# Minibinder mutants against a Blattodea methylated-DNA--protein-cysteine methyltransferase

Target, methylated-DNA--protein-cysteine methyltransferase (Blattodea): MVCEKAVEVFTVISPIGEMIMKICPQGLHSLSQSDYICDTNFHPQERQDVVLIGKESGNDKVQKHVEDCIDWLNVYFTNVRHVGCMYMPEICVAREMGSFKERVWIALAKNIGPGQIVSYGELAKMVNSPGAAQAVGNAMATNPLQILVPCHRVIHSDGSLGQYARGKKNSVKNWLLEHEGLRVFNNKVAT

Starting minibinder: MSEYFKDEDEYLSFLSFFLSIQFRKGVEFKDVEEFYAYYEAHASKYESLEEFKKAFLEYLNSL

Computed backbone of the complex, before any changes:
């Protein structure tokens, strides 16, 4: 969906390195870890506060969305058990409301909390599309809102983690799951 | 566009808010029309859409 509002780009530093936010006056367009962070250079800093790097917005609505997202992320990284009590950052409306990907992202975020996991097939069933596991995988790969839409919690039915960011950030997926209290060994969630 | 919004920006803000709350447990509105009906029934309590949003989020957090 194309929003016609001016989008501003913000960089924060976080426990998982730099994250990029794209925000307009209506809300958040995307949230992602910087593309150049990958398995070979990922060095998490557990005690790093989420902090804006660079200039604030001159638009009060945009600046509020930035601050809400930073506040949410700080609770996620420092007190994950309470992140569900935070005000969700506002998300800019997509004109594709009701699309399969949007239904999958909503179902995932709504029902699968920190420390929980779901398989691709189970998630497909939750959106009344049994047998659509491949399409769910595609929705995970195109997730615009990392962490807020917790695609790192989606794994294979045999317990293996699968890929994150098309295989470039598998160590990040591992770290996020362990941050949430899961134990990961040999690319599988230990039950 | 609804007659309860002063301009397109306010309507888009309402739609963005409806999308955003879909990610939370406790939200049982079938579609945006059902949420609009809820807003319409409660809007006179608030001086602005932003005051309504704040109150609605506090309600969700109390669940």
């Amino acid at each position: 969906m194309v929003c016609e509002k001016a989008v501003e780009v913000f960089t924060v530093i976080s426990p998982i390195g730099e994250m990029i936010m794209k925000i307009c006056p209506q809300g958040l367009h995307s949230l992602s870890q910087s593309d150049y962070i990958c398995d070979t250079n990922f060095h998490p800093q557990e005690r790093q506060d989420v902090v804006l790097i660079g200039k604030e917005s001159g638009n009060d609505k945009v600046q509020k969305h930035v601050e809400d997202c930073i506040d949410w992320l700080n609770v996620y990284f420092t007190n994950v058990r309470h992140v569900g009590c935070m005000y969700m950052p506002e998300i800019c409306v997509a004109r594709e409301m009701g699309s399969f990907k949007e239904r999958v992202w909503i179902a995932l975020a709504k029902n699968i909390g920190p420390g929980q996991i779901v398989s691709y097939g189970e998630l497909a069933k939750m959106v009344n599309s049994p047998g659509a596991a491949q399409a769910v995988g595609n929705a995970m790969a195109t997730n615009p809102l990392q962490i807020l839409v917790p695609c790192h919690r989606v794994i294979h039915s045999d317990g293996s983690l699968g890929q994150y960011a098309r295989g470039k950030k598998n160590s990040v997926k591992n770290w996020l799951l362990e941050h949430e209290g899961l134990r990961v060994f040999n690319n599988k969630v230990a039950t | 566009m609804s007659e309860y919004f002063k301009d397109e920006d306010e309507y888009l803000s309402f739609l963005s808010f409806f999308l955003s709350i879909q990610f939370r447990k406790g939200v049982e509105f079938k579609d945006v029309e059902e949420f609009y009906a809820y807003y319409e029934a409660h809007a006179s309590k608030y001086e602005s859409l932003e005051e309504f949003k704040k109150a609605f989020l506090e309600y969700l957090n109390s669940l």

Binding was never measured; every structure and outcome below came from computational prediction.

## Binder position 16

The first mutant carried S16H in helix 1 of the binder, where Ser16 had hydrogen-bonded to the backbone of target Val93. The predicted consequence was weaker binding. His16 could not be placed with confidence, so its contacts were unknown, but an imidazole ring may have been too bulky this close to the target's main chain.

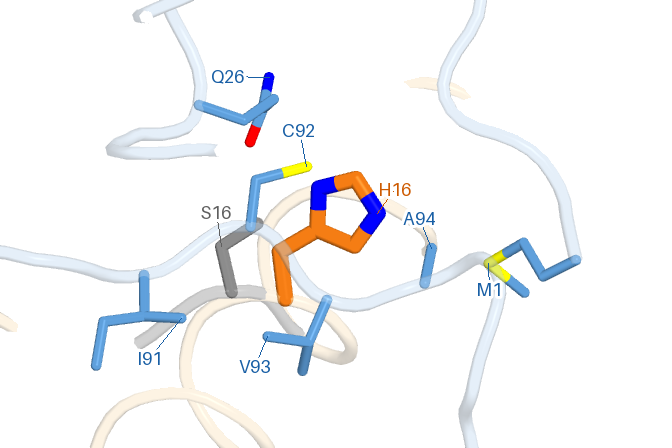
S16H near target Ile91, Cys92 and Val93, with the old side chain gray, the new one orange and target residues blue. Each close-up shows one of several predicted models, with close polar atoms joined by dashes; a bond that most other predictions lack is treated as absent in the text.

S16D replaced the same hydrogen-bonding serine with aspartate. Predicted binding went down sharply, and again no reliable pose emerged. Both results suggested a need for a small, neutral hydroxyl here, and a partly buried charge could have been especially costly. The starting design remained the template, the best design so far and the basis of the next mutant.

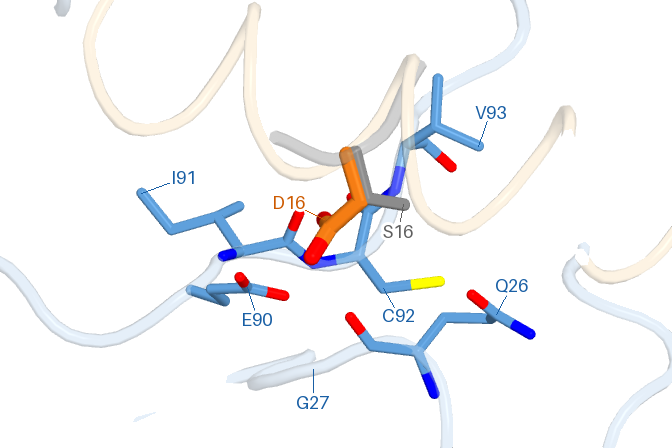
S16D, laid onto the earlier design's pose, near target Ile91, Cys92 and Val93.

## The binder's loop and helix 3

V27S and L57G were made together. Val27, in the loop after helix 1, had a backbone hydrogen bond to target Lys110, and Leu57, in helix 3, rested against target Tyr87. The predicted effect on binding was roughly neutral, and the pair was not kept. Ser27 retained the bond, while Gly57 only grazed Tyr87 and binder Asn61 lost its packing there. The contacts did not explain why these losses cost so little.

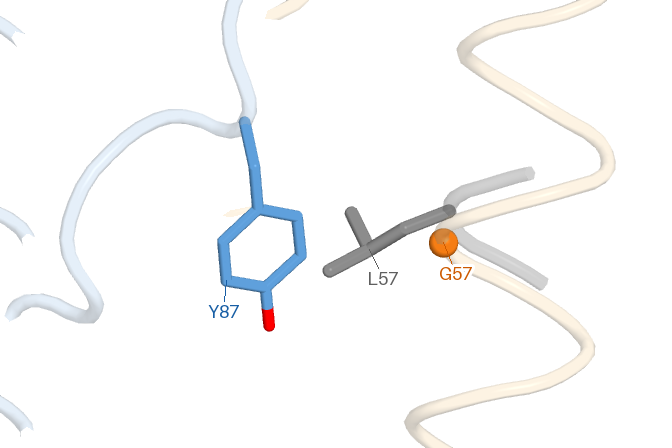
L57G beside target Tyr87.

N61Q lengthened a helix 3 side chain that had packed against target Tyr87. Modelled target engagement improved, and this mutant became the template. Gln61 lay against the same ring, so the contacts offered no clear explanation. Its extra methylene may have given a better fit, and glutamine generally suits helices better than asparagine.

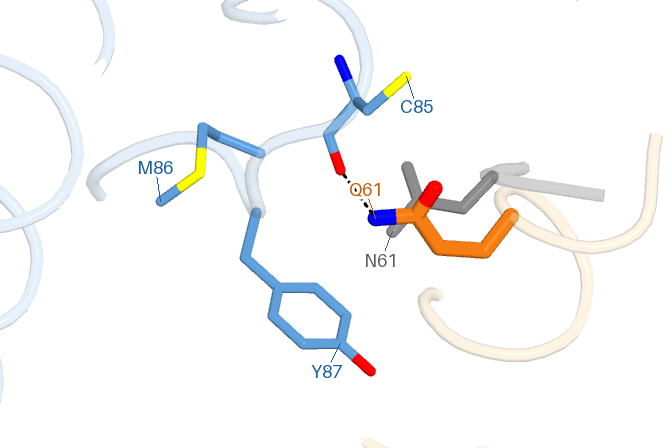
N61Q near target Cys85, Met86 and Tyr87.

## Helix 1 and its surroundings

The next mutant combined S20T and K25R. Ser20 had packed on target Glu90 and hydrogen-bonded to the backbone of target Ile91, while Lys25, in the loop, leaned on target Lys110. With these introduced, predicted affinity rose, and both entered the template. Thr20 kept the serine's contacts, and Arg25 made only glancing contact with Lys110. Threonine may have filled the space better while preserving the hydroxyl, but neither mutation was tested alone.

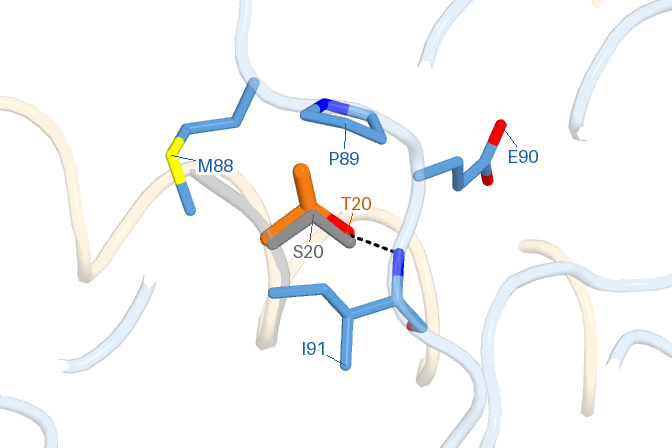
S20T near target Pro89, Glu90 and Ile91.

F23L shrank a side chain that had sat among target Met88, Ile91, Ile106, Ala109 and Val149. Relative to the template, computed binding deteriorated. Leu23 still met Met88, Ile106 and Ala109 but no longer reached Ile91 or Val149, and new packing between binder Arg25 and target Asn111 did not compensate. Leucine probably left this hydrophobic pocket underfilled.

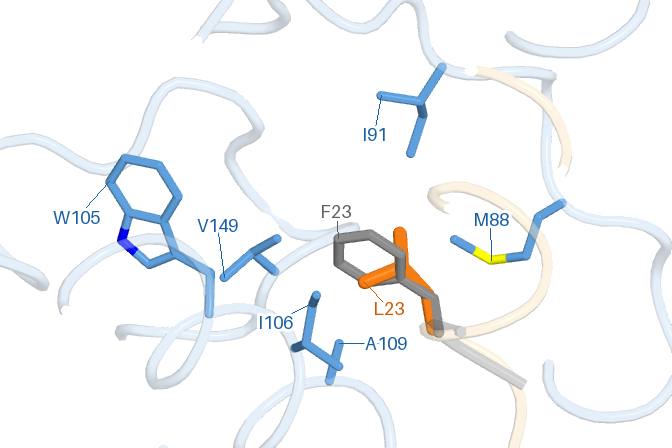
F23L among target Met88, Ile91, Trp105, Ile106, Ala109 and Val149.

L12F put a ring where Leu12 had packed against target Met1, Cys3 and Gln26. The predicted result was weakened binding. Phe12 lost Cys3, binder Glu8 and Tyr11 came away from target Met1, and binder Ser16 left target Cys92. Binder Ser13 gained a backbone hydrogen bond to target Gln26, and binder Leu15 gained packing on target Val93. The larger ring seemed to have disturbed the fit around the target's N-terminus.

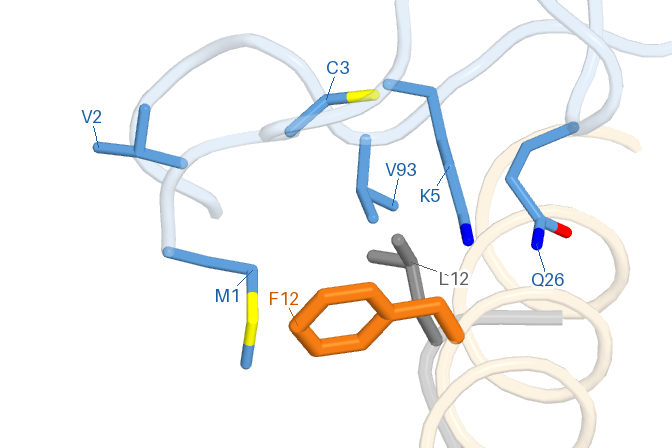
L12F near target Met1, Cys3 and Gln26.

V27T came with Q61N, changing the valine whose backbone bonded to target Lys110 and the glutamine that lay on target Tyr87. Computed binding stayed about where it was, and the template was retained. Thr27 hardly reached Lys110, Asn61 both packed on and hydrogen-bonded to Tyr87, and binder Ser13 gained a backbone bond to target Gln26. Gains and losses may have offset each other, so glutamine's earlier advantage might depend on context.

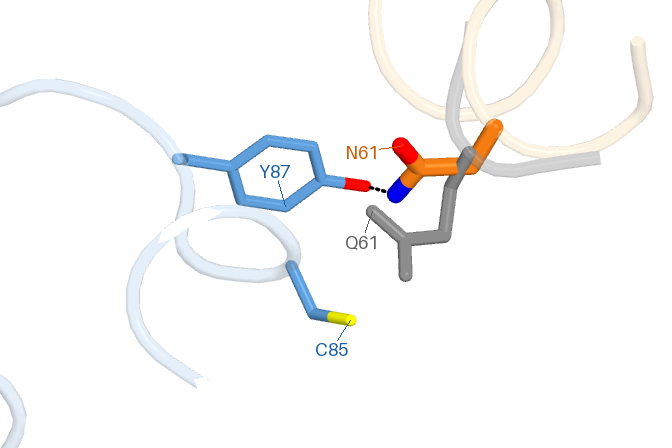
Q61N near target Cys85 and Tyr87.

Q22W enlarged a helix 1 residue that had rested on target Ile106. Its predicted effect on binding was strongly unfavorable. Trp22 kept that packing and added a backbone hydrogen bond to target Lys110, while binder Ser16 lost contact with target Cys92. These changes hardly accounted for so large a drop, though the bulky indole may have strained the seating of the helix.

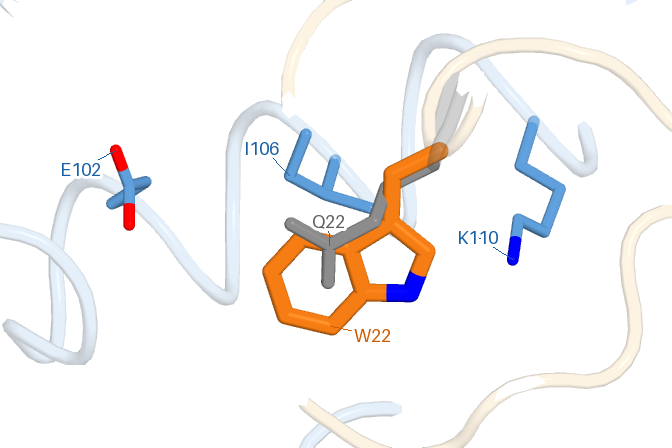
Q22W near target Glu102, Ile106 and Lys110.

S13N altered a serine that only brushed target Gln26 and Glu90. Modelled engagement was comparable to the template's, and the mutation was left behind. Asn13 hydrogen-bonded to Gln26, but such a bond may earn little if it merely replaces bonds to water.

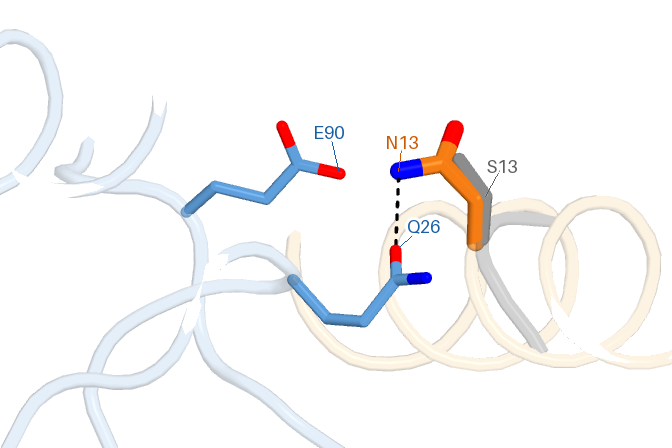
S13N near target Gln26 and Glu90.

D9N and R24E were paired. Asp9 had formed a salt bridge with target Lys5 and a backbone hydrogen bond to target Gln26, while Arg24, in the loop, scarcely touched target Tyr87 and Lys110. Predicted affinity held roughly steady, and neither was carried forward. Asn9 kept only a hydrogen bond to Lys5, Glu24 bonded to the backbone of target Met88, and binder Leu15 picked up packing on target Val93. A loss at position 9 could have masked a gain at 24, or both could have been minor.

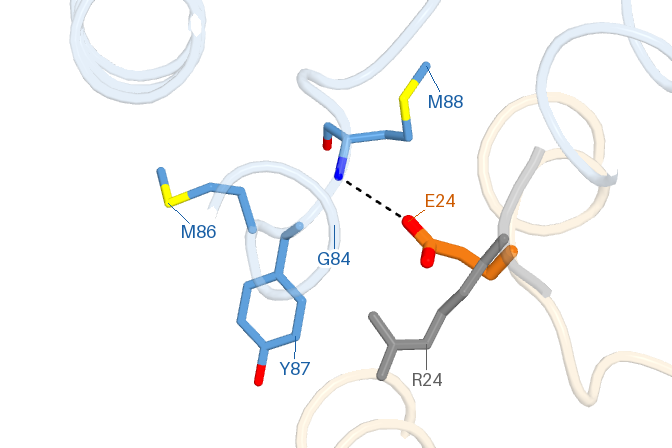
R24E near target Met86, Tyr87 and Met88.

## The loop after helix 1

R24Y alone replaced the same arginine, which lay loosely by target Tyr87 and Lys110. Computed binding improved, and the mutant became the template. Tyr24 hydrogen-bonded to the backbone of target Met88 and also packed against that residue. Glu24 had bonded to that backbone without packing, so the ring's added surface was a plausible source of the gain.

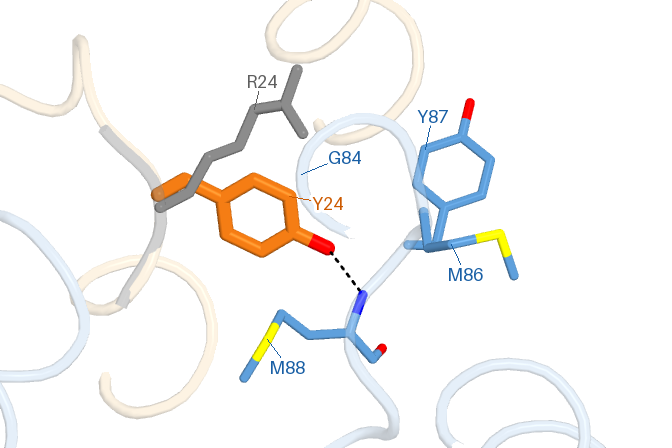
R24Y near target Met86, Tyr87 and Met88.

R25P removed an arginine that, in this template, hydrogen-bonded to target Asn111 and the backbone of target Lys110. Binding was predicted to be largely preserved, and the template kept Arg25. Pro25 made neither bond and just skimmed Lys110. Those bonds may have been worth little, or proline may have compensated by stiffening the loop.

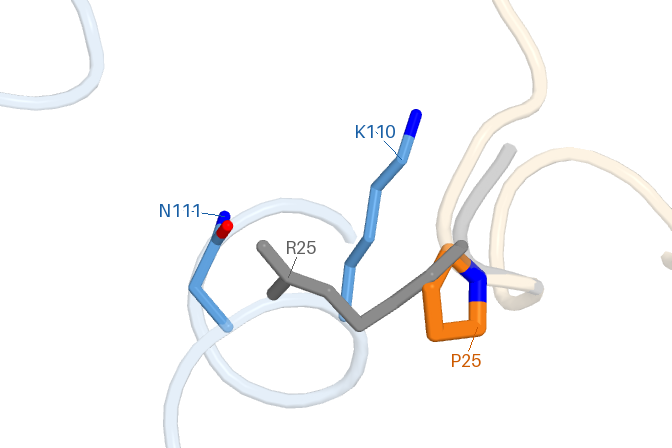
R25P near target Lys110 and Asn111.

## Helix 2 and the face of helix 1

S44G, in helix 2, was combined with E47K, in the following loop; neither original residue had lasting contact with the target. Predicted binding stayed essentially put, and the pair was not adopted. Gly44 and Lys47 also lay clear of the target, which probably explained the lack of effect.

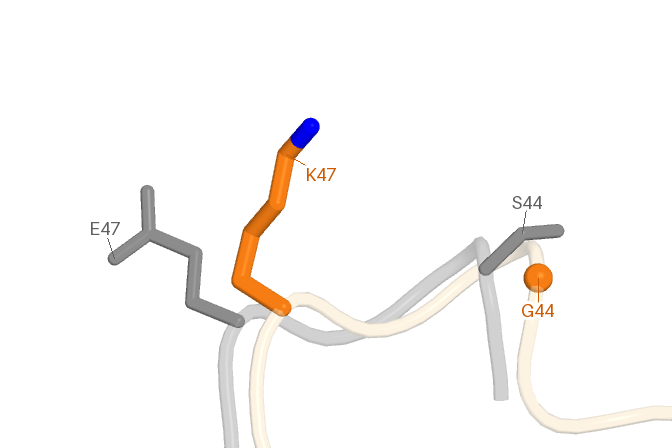
S44G and E47K, with no target residue close enough to be drawn.

L15M and T20I both fell in helix 1. Leu15 had packed on target Met1, while Thr20 lay against target Glu90 and hydrogen-bonded to the backbone of target Ile91. The predicted effect on binding was unfavorable, and the template stood. Met15 packed on target Met97 instead, Ile20 touched Glu90 and Ile91 without the bond, and binder Leu19 lost contact with Ile91. The missing hydroxyl, shared by serine and threonine, was a likely cause, though L15M could also have contributed.

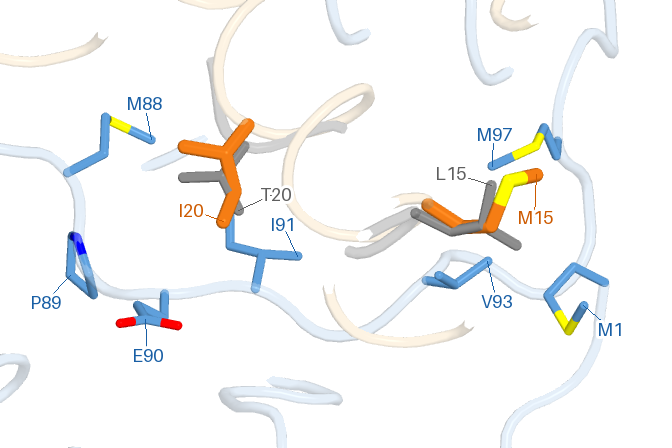
T20I and L15M near target Met1, Glu90, Ile91 and Met97.

## What the predictions favored at this interface

The best design carried S20T, R24Y, K25R and N61Q. It was predicted to bind far better than the starting design, with a confidently modelled interface.

Final minibinder: MSEYFKDEDEYLSFLSFFLTIQFYRGVEFKDVEEFYAYYEAHASKYESLEEFKKAFLEYLQSL

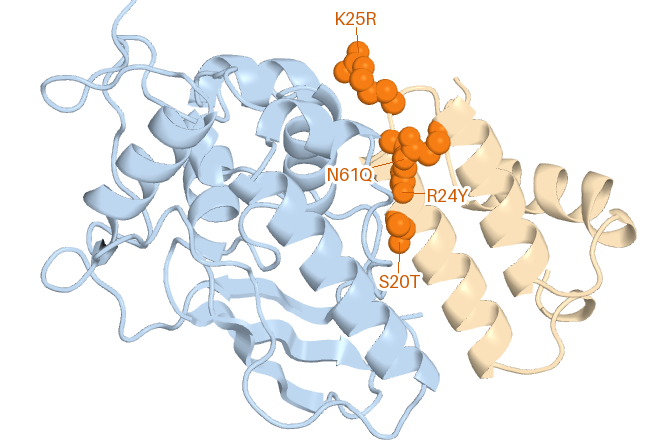
The final complex, with the target pale blue, the binder pale orange and side chains that differ from the start as orange spheres.

Binder helix 1 carried most of the interface. The predictions favored small hydroxyl residues facing the target's backbone, with Ser16 at Val93 and Thr20 at Ile91. They favored hydrophobic side chains matched to the space, with Phe23 filling the pocket of target Met88, Ile91, Ile106, Ala109 and Val149, and Leu12 fitting against target Met1, Cys3 and Gln26.

Beyond that helix, the predictions favored binder Tyr24, which offered target Met88 both a hydrogen bond and a packing surface. With less certainty, they preferred binder Gln61, which in the final model lay on target Tyr87 and bonded to the backbone of target Met86. Binder positions 13, 25, 27, 44 and 47 appeared tolerant, as did 9 and 57, though these two changed only in paired mutants.

The predictions argued against histidine and especially aspartate at binder position 16, tryptophan at 22, phenylalanine at 12, leucine at 23 and, tentatively, giving up the hydroxyl at 20.